Substitutions in a nanobody against a DinB-like protein

The target was a DinB-like domain-containing protein from Chloroflexota, possibly one domain of a longer chain. Its site was mostly helical, with charged side chains beside a stretch of small and hydrophobic ones. All structures and binding outcomes described here came from computation, and none was measured.

Target sequence: MSRQEIVDTLRALPGEIEALVRDLDEEALRRRPAPDQWSIKEVCAHLRDSLEIDGERIRRMLEEDEPSISSYDQEALAREGNYQSVSMPLVLTALRAFSGGNAYVLEGLSEEQWQRGGRHEERGPISVGGYAEQQAEHVRAHLEQIRGLRPAPGR

Starting nanobody sequence: EVQLVESGGGLVQPGGSLRLSCTTSTSLSNFYLLGWYRQAPGKQRELVASISRRFFTYYADSMKGRFTISRDNARNTVFLEMNNLTTEDTAVYYCNAISPSGSRGEEEYWGQGTQVTVSS

Predicted starting complex, target first:
């Protein structure tokens, strides 16, 4: 994925989420397809939190020399964050800030900065560019997940 | 109860600068997102800039390069430095804060606003 494709993906995310959710009521937003699967609301809250963490990790790779990047527990964040109780307008506000901000930073990087590295606890060596690509792929995967969770047309 | 108090507004000529302050009654670390919004007469409230608990900043496209958001955790204060102001920047500026969700969901807080008027 090119740098411009990554940037475009992150810039488009808040608008794509808004379009996918603006006609949904609370019942549709909170519906879990199974007890162990996230609702649309939970996926959106997860994206918000992951994008903030992504921004912090990228900042550290730009400012520190080979920083160590720890794994985080998505399920613990979801429980502690009360994801089924979030306000979708406030989640969208945060998504605009975090995803838009990440795109802005990435677009302005020099090639040297793009190649700066870190060490991921589970995945080993990674560059800013490699991390940014994983971020965009994660966003696209969750957008597809949200599309699949929407009620069928004509319902 | 959480309170947000803006200050620093006033009358300024085009091309001028202002620094807005927003002091909160509790630690800034209690909020995951802080921001400045503005509302011009007859218009909807719009985002100007935001800053996260992790110091990540975001600016609306029309404000890029002219406005700077920052935070001072020790003073519980968020700042908006506004430069090269134009008459289109005339509005009431509001401080906003969003806390993490409790058992009842996320909480959003607003200040009372501070007027900025750009006029020759």
């Amino acid at each position: 994925m090119s740098r411009q494709e990554i940037v475009d993906t992150l810039r488009a995310l808040p608008g794509e989420i808004e379009a996918l959710v603006r006609d949904l009521d609370e019942e549709a937003l909170r519906r879990r397809p199974a007890p162990d699967q996230w609702s649309i609301k939970e996926v959106c809250a997860h994206l918000r939190d992951s994008l903030e963490i992504d921004g912090e990790r990228i900042r550290r790779m730009l400012e520190e020399d080979e920083p160590s990047i720890s794994s985080y527990d998505q399920e613990a964040l979801a429980r502690e964050g009360n994801y089924q109780s979030v306000s979708m307008p406030l989640v969208l506000t945060a998504l605009r800030a975090f995803s838009g901000g990440n795109a802005y930073v990435l677009e302005g990087l020099s090639e040297e900065q793009w190649q700066r590295g870190g060490r991921h606890e589970e995945r080993g060596p990674i560059s800013v560019g490699g991390y940014a690509e994983q971020q965009a792929e994660h966003v696209r995967a969750h957008l597809e997940q949200i599309r699949g969770l929407r009620p069928a047309p004509g319902r | 109860e959480v309170q947000l108090v803006e200050s620093g507004g006033g009358l300024v000529q085009p091309g001028g600068s202002l620094r807005l302050s927003c002091t909160t009654s509790t630690s800034l670390s209690n909020f995951y997102l802080l921001g400045w919004y503005r509302q011009a007469p007859g218009k909807q409230r719009e985002l100007v800039a935001s800053i996260s608990r992790r110091f990540f900043t975001y600016y609306a496209d029309s404000m890029k390069g002219r406005f700077t958001i920052s935070r001072d955790n020790a003073r519980n204060t968020v700042f908006l430095e506004m430069n090269n102001l134009t008459t289109e920047d005339t509005a009431v500026y509001y401080c906003n804060a969003i806390s993490p969700s409790g058992s009842r969901g996320e909480e959003e807080y607003w200040g009372q606003g501070t007027q900025v008027t750009v006029s020759s």

Residues were numbered sequentially along each chain, without an antibody numbering scheme. Each mutant was built from and compared with the reference, meaning the best design up to that point.

The first mutant changed the nanobody's arginine 53 to asparagine and phenylalanine 56 to tyrosine, both in CDR2. Arg53 had only grazed the target's Glu52, while Phe56 lay against its Phe98, Gly101 and Asn102. The pair was computed to be strongly unfavorable. No reliable pose emerged, and the two effects could not be separated.

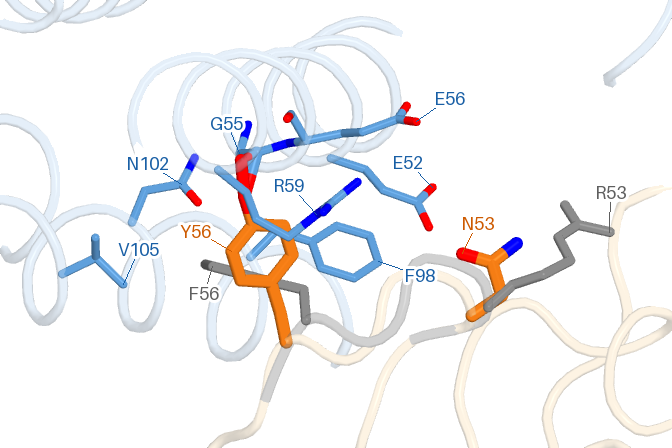
Arginine 53 to asparagine and phenylalanine 56 to tyrosine, with old side chains gray, new ones orange and target residues, including Glu52, Phe98 and Asn102, blue. These views use one predicted model apiece and draw its polar contacts as dashes; some don't hold up in repeat predictions, and the text doesn't count them.

Next came tyrosine 32 to serine in CDR1, with glutamate 108 to lysine in CDR3. The tyrosine had rested on the target's Arg48 and hydrogen-bonded to it, and the glutamate touched target Leu90. This mutant was predicted to bind far more weakly. It could not be placed with confidence, and either substitution might have been responsible.

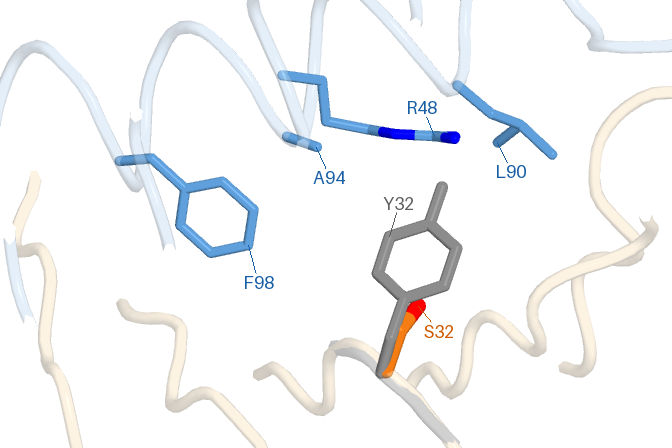
Tyrosine 32 to serine, laid onto the earlier pose, near target Arg48 and Phe98.

In CDR2, serine 50 to threonine was paired with phenylalanine 56 to tryptophan. Ser50 had skimmed target Ala97, and Phe56 sat by target Phe98, Gly101 and Asn102. Predicted binding was essentially unchanged, so the starting design remained the reference. Threonine kept the faint contact, while tryptophan met target Gly55, Arg59 and Val105, apparently trading one patch for a comparable one.

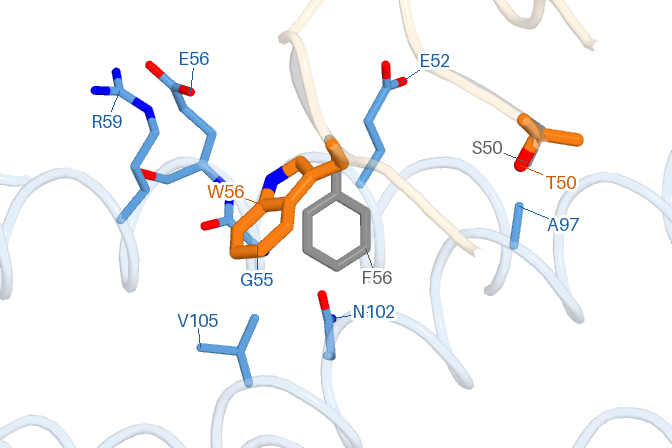
Serine 50 to threonine and phenylalanine 56 to tryptophan, with target Gly55, Arg59, Ala97 and Val105.

Another mutant combined tyrosine 32 to glutamine with serine 52 to alanine in CDR2. The old residues had contacted the target's Arg48 and Phe98, respectively. It was predicted to bind much more tightly and became the reference. Gln32 hydrogen-bonded to target Asp49 and Glu52, and both new residues touched Phe98. Arg48 now bonded to the nanobody's Ser101 and lost its salt bridge to the nanobody's Glu106. An amide plausibly suited the acidic pair, and alanine the aromatic ring, though this mutant alone could not apportion the gain.

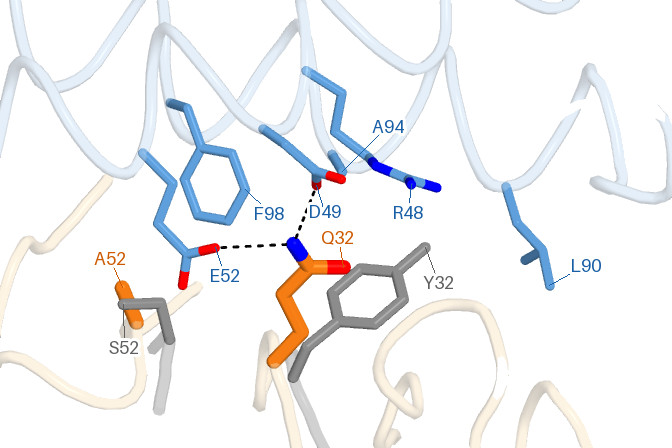
Tyrosine 32 to glutamine and serine 52 to alanine, with target Arg48, Asp49, Glu52 and Phe98.

Tyrosine 58 to aspartate replaced a CDR2 ring that had covered target Ala97 and Gly100. The substitution was computed to be unfavorable. Aspartate held no lasting contact and the pose shifted, probably because a short, charged side chain could not cover that nonpolar stretch of helix.

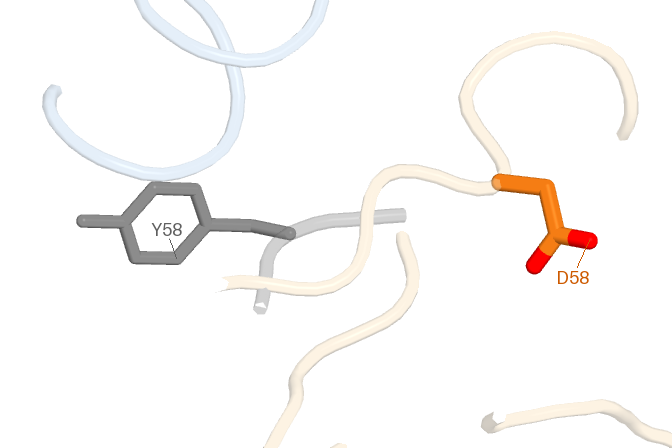
Tyrosine 58 to aspartate, with the old binder laid onto the new pose and no target residue near enough to draw.

Phenylalanine 56 to valine was then tested alone. In the current reference, the ring leaned on target Gly55 and Val105. Tighter binding was predicted, and valine was carried forward. It settled against target Gly101, while the nanobody's Tyr58 gained contact with target Arg96. A compact side chain may have let the loop seat better, although the earlier tryptophan mutant suggested that bulk could be tolerated.

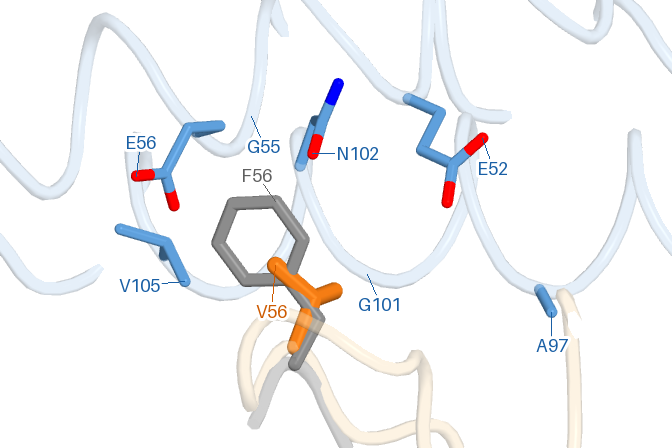
Phenylalanine 56 to valine, with target Gly55, Gly101 and Val105.

Tyrosine 58 to aspartate returned alongside serine 101 to phenylalanine in CDR3. Tyr58 had spanned target Arg96, Ala97 and Gly100, and Ser101 had bonded to target Arg48 and touched Gly81. The combination was computed to be highly unfavorable. It yielded no trustworthy pose, and although the aspartate had already been costly alone, the phenylalanine's share was uncertain.

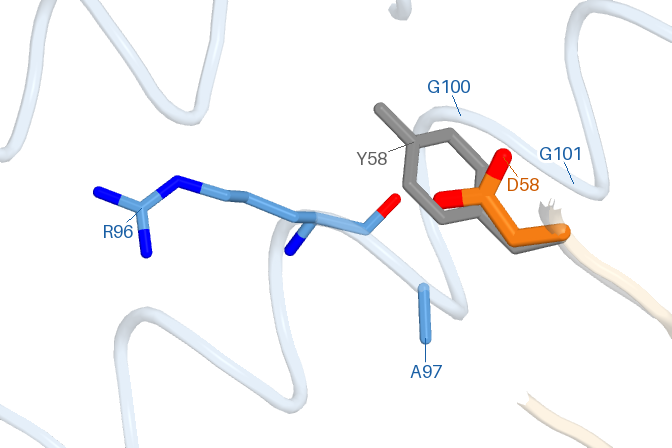
Tyrosine 58 to aspartate, laid onto the earlier pose, beside target Arg96, Ala97 and Gly100.

Arginine 53 to aspartate reversed the charge of a residue that by now formed a salt bridge with target Glu52. Much weaker binding was predicted. The bridge was gone and the aspartate lay close to target Glu56, so repulsion from this acidic patch was a likely cause.

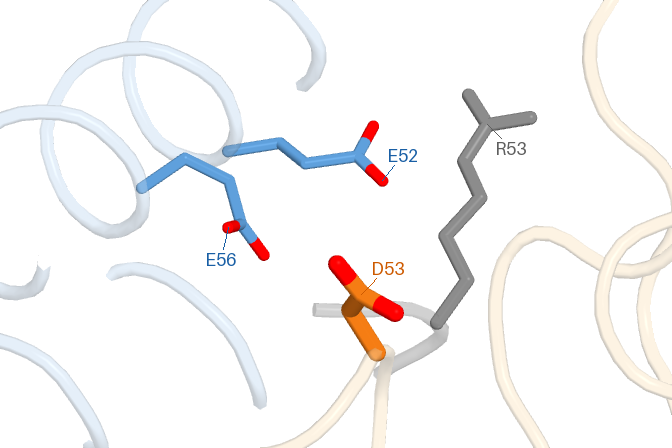
Arginine 53 to aspartate, with target Glu52 and Glu56.

Serine 101 to glycine removed the side chain from a residue touching target Arg48 and Gly81. This, too, was computed to be strongly unfavorable. Glycine merely brushed target Glu80 and Gly81, and the nanobody's neighboring Gly102 lost its backbone hydrogen bond to Gly81. The serine had probably held this part of CDR3 in place.

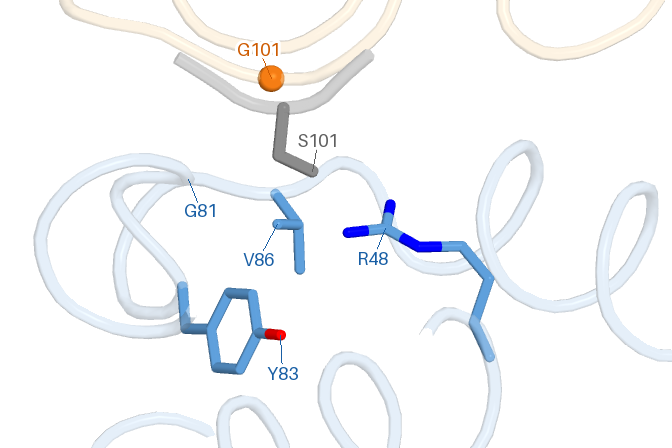
Serine 101 to glycine, with target Arg48 and Gly81.

Arginine 53 to tyrosine was combined with tyrosine 58 to asparagine. The arginine had paired with target Glu52, and the tyrosine had covered target Arg96, Ala97 and Gly100. The mutant was predicted to bind far more weakly. No dependable pose was found, perhaps because two anchors had been removed at once.

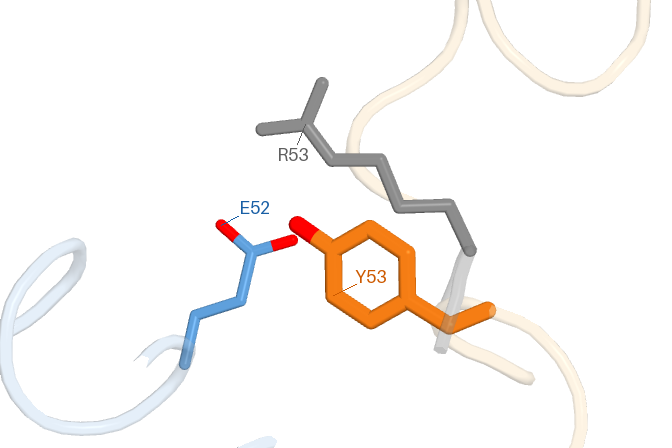
Arginine 53 to tyrosine, laid onto the earlier pose, near target Glu52.

Serine 101 to asparagine put a larger polar group where serine had met target Arg48 and Gly81. The substitution was computed to be unfavorable, though less so than glycine. Asparagine made only glancing contact with target Glu80, Gly81 and Asn82, and the nanobody's Gly102 again lost its backbone bond. Polarity alone seemed insufficient without serine's size and geometry.

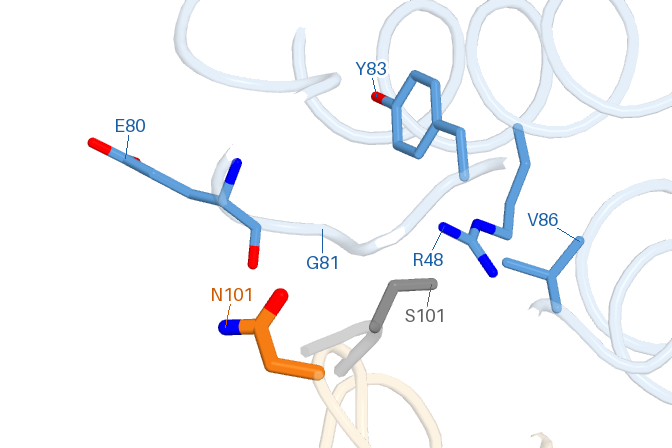
Serine 101 to asparagine, with target Arg48, Glu80 and Gly81.

Glutamine 32 to tyrosine restored the starting residue in place of one that bonded to target Asp49 and Glu52 and touched Phe98. Predicted binding became much weaker. Tyrosine returned to target Arg48, both bonds to the acids disappeared, and the nanobody's Arg53 lost its salt bridge. Since the nanobody's Ala52 was still present, glutamine probably accounted for much of the earlier gain.

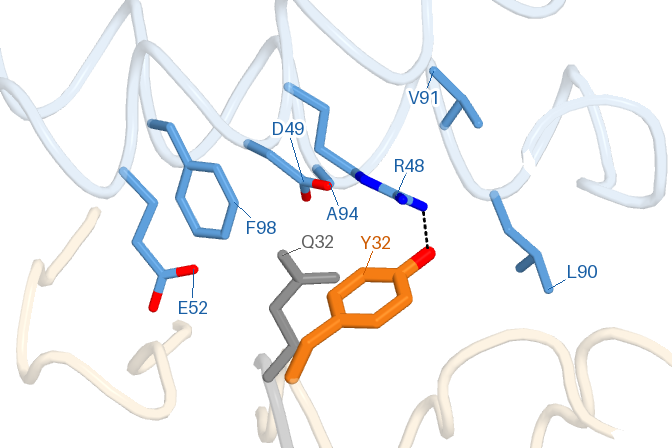
Glutamine 32 to tyrosine, with target Arg48, Asp49, Glu52 and Phe98.

Arginine 54 to serine shortened a CDR2 residue that lay against target Glu56 but no longer formed its starting salt bridges. The substitution was computed to be favorable, and this mutant became the reference. Serine kept the Glu56 contact, while the nanobody's Leu33 lost touch with target Thr93. These contacts offered no clear explanation for the gain.

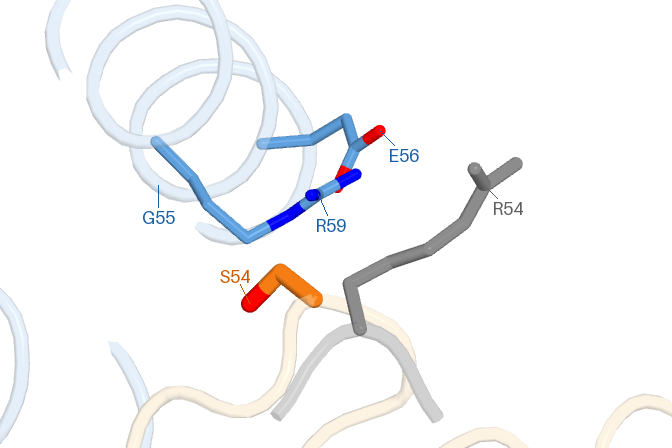
Arginine 54 to serine, with target Gly55, Glu56 and Arg59.

Glutamine 32 to tyrosine was retested in this background, where glutamine still engaged target Asp49, Glu52 and Phe98. The mutant was predicted to bind more weakly, by a smaller margin than before. Tyrosine again bonded to Arg48, and the nanobody's Ser101 and Gly102 lost their hold on target Gly81, suggesting that position 32 also influenced how CDR3 sat.

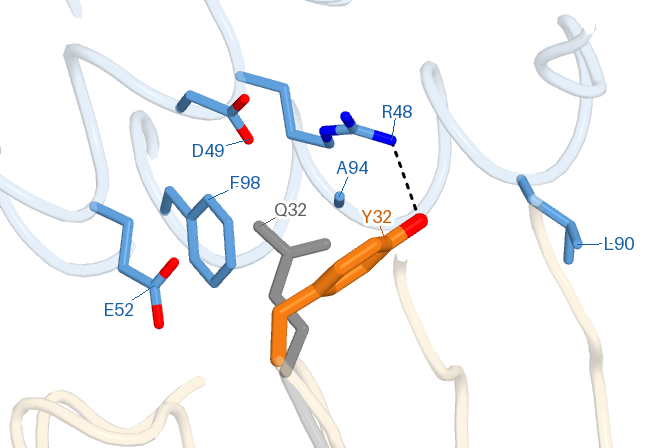
Glutamine 32 to tyrosine in the Ser54 background, with target Arg48, Asp49, Glu52 and Phe98.

Glutamine 32 to leucine placed a nonpolar side chain of similar size where the amide had bonded to target Asp49 and Glu52. It was computed to be unfavorable. Leucine lay against target Arg48 and Phe98 but could not hydrogen-bond to the acids, so filling the space was apparently not enough.

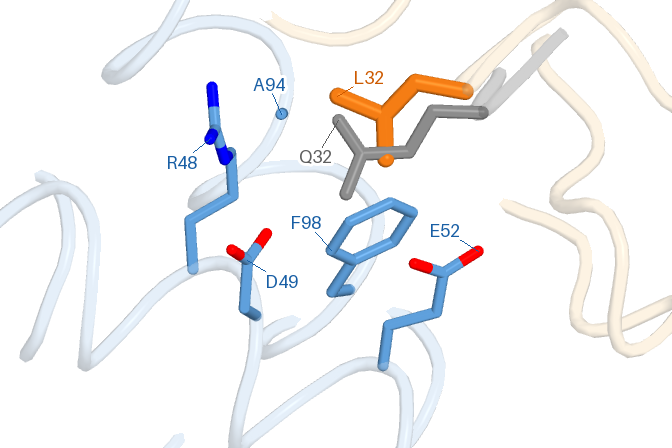
Glutamine 32 to leucine, with target Arg48, Asp49, Glu52 and Phe98.

In CDR3, isoleucine 98 to serine was paired with glutamate 108 to tyrosine. Both old residues had touched target Leu90, and the isoleucine also met Thr93. Far weaker binding was predicted. Tyrosine retained the Leu90 contact, whereas serine made no stable contact. Lost hydrophobic packing was a plausible cause, but neither substitution was tested alone.

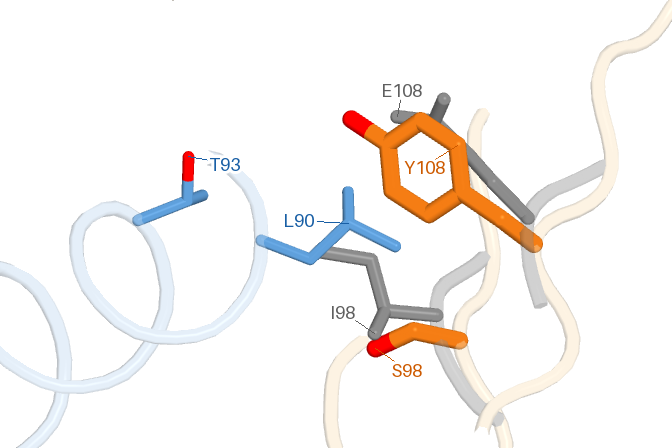
Isoleucine 98 to serine and glutamate 108 to tyrosine, with target Leu90 and Thr93.

The best design overall carried tyrosine 32 to glutamine, serine 52 to alanine, arginine 54 to serine and phenylalanine 56 to valine. It was predicted to bind much more tightly than the starting nanobody, with a confidently modelled interface.

Final nanobody sequence: EVQLVESGGGLVQPGGSLRLSCTTSTSLSNFQLLGWYRQAPGKQRELVASIARSFVTYYADSMKGRFTISRDNARNTVFLEMNNLTTEDTAVYYCNAISPSGSRGEEEYWGQGTQVTVSS

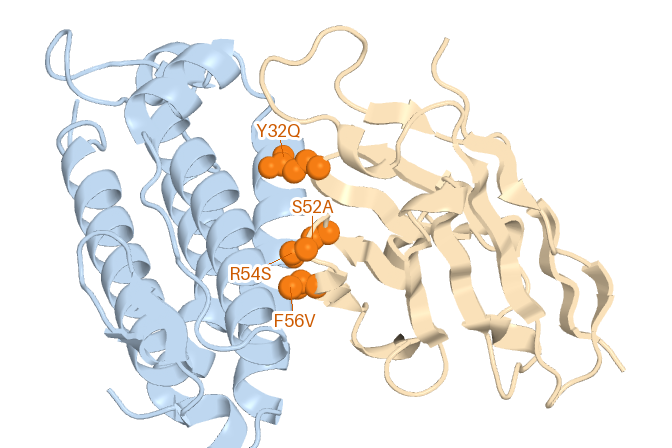
The final complex, with the target pale blue, the nanobody pale orange and side chains that differ from the start as orange spheres.

For this target, the predictions favored a binder with glutamine at 32 to hydrogen-bond to the target's Asp49 and Glu52, arginine at 53 to pair with Glu52, and serine at 101 to bond to Arg48 and seat CDR3 against Gly81. Along the neighboring target helix, they favored tyrosine at 58 over Arg96, Ala97 and Gly100, and compact valine at 56 against Gly101. Serine was preferred to arginine at 54, while alanine at 52 and hydrophobic isoleucine at 98 had support only from paired substitutions.

They argued against aspartate at binder position 53 or 58, tyrosine or leucine at 32, and glycine or asparagine at 101. A salt bridge from the binder's Glu106 to the target's Arg48 reappeared in several mutants predicted to bind more weakly, so gaining it did not make up for losing the contacts that carried the interface.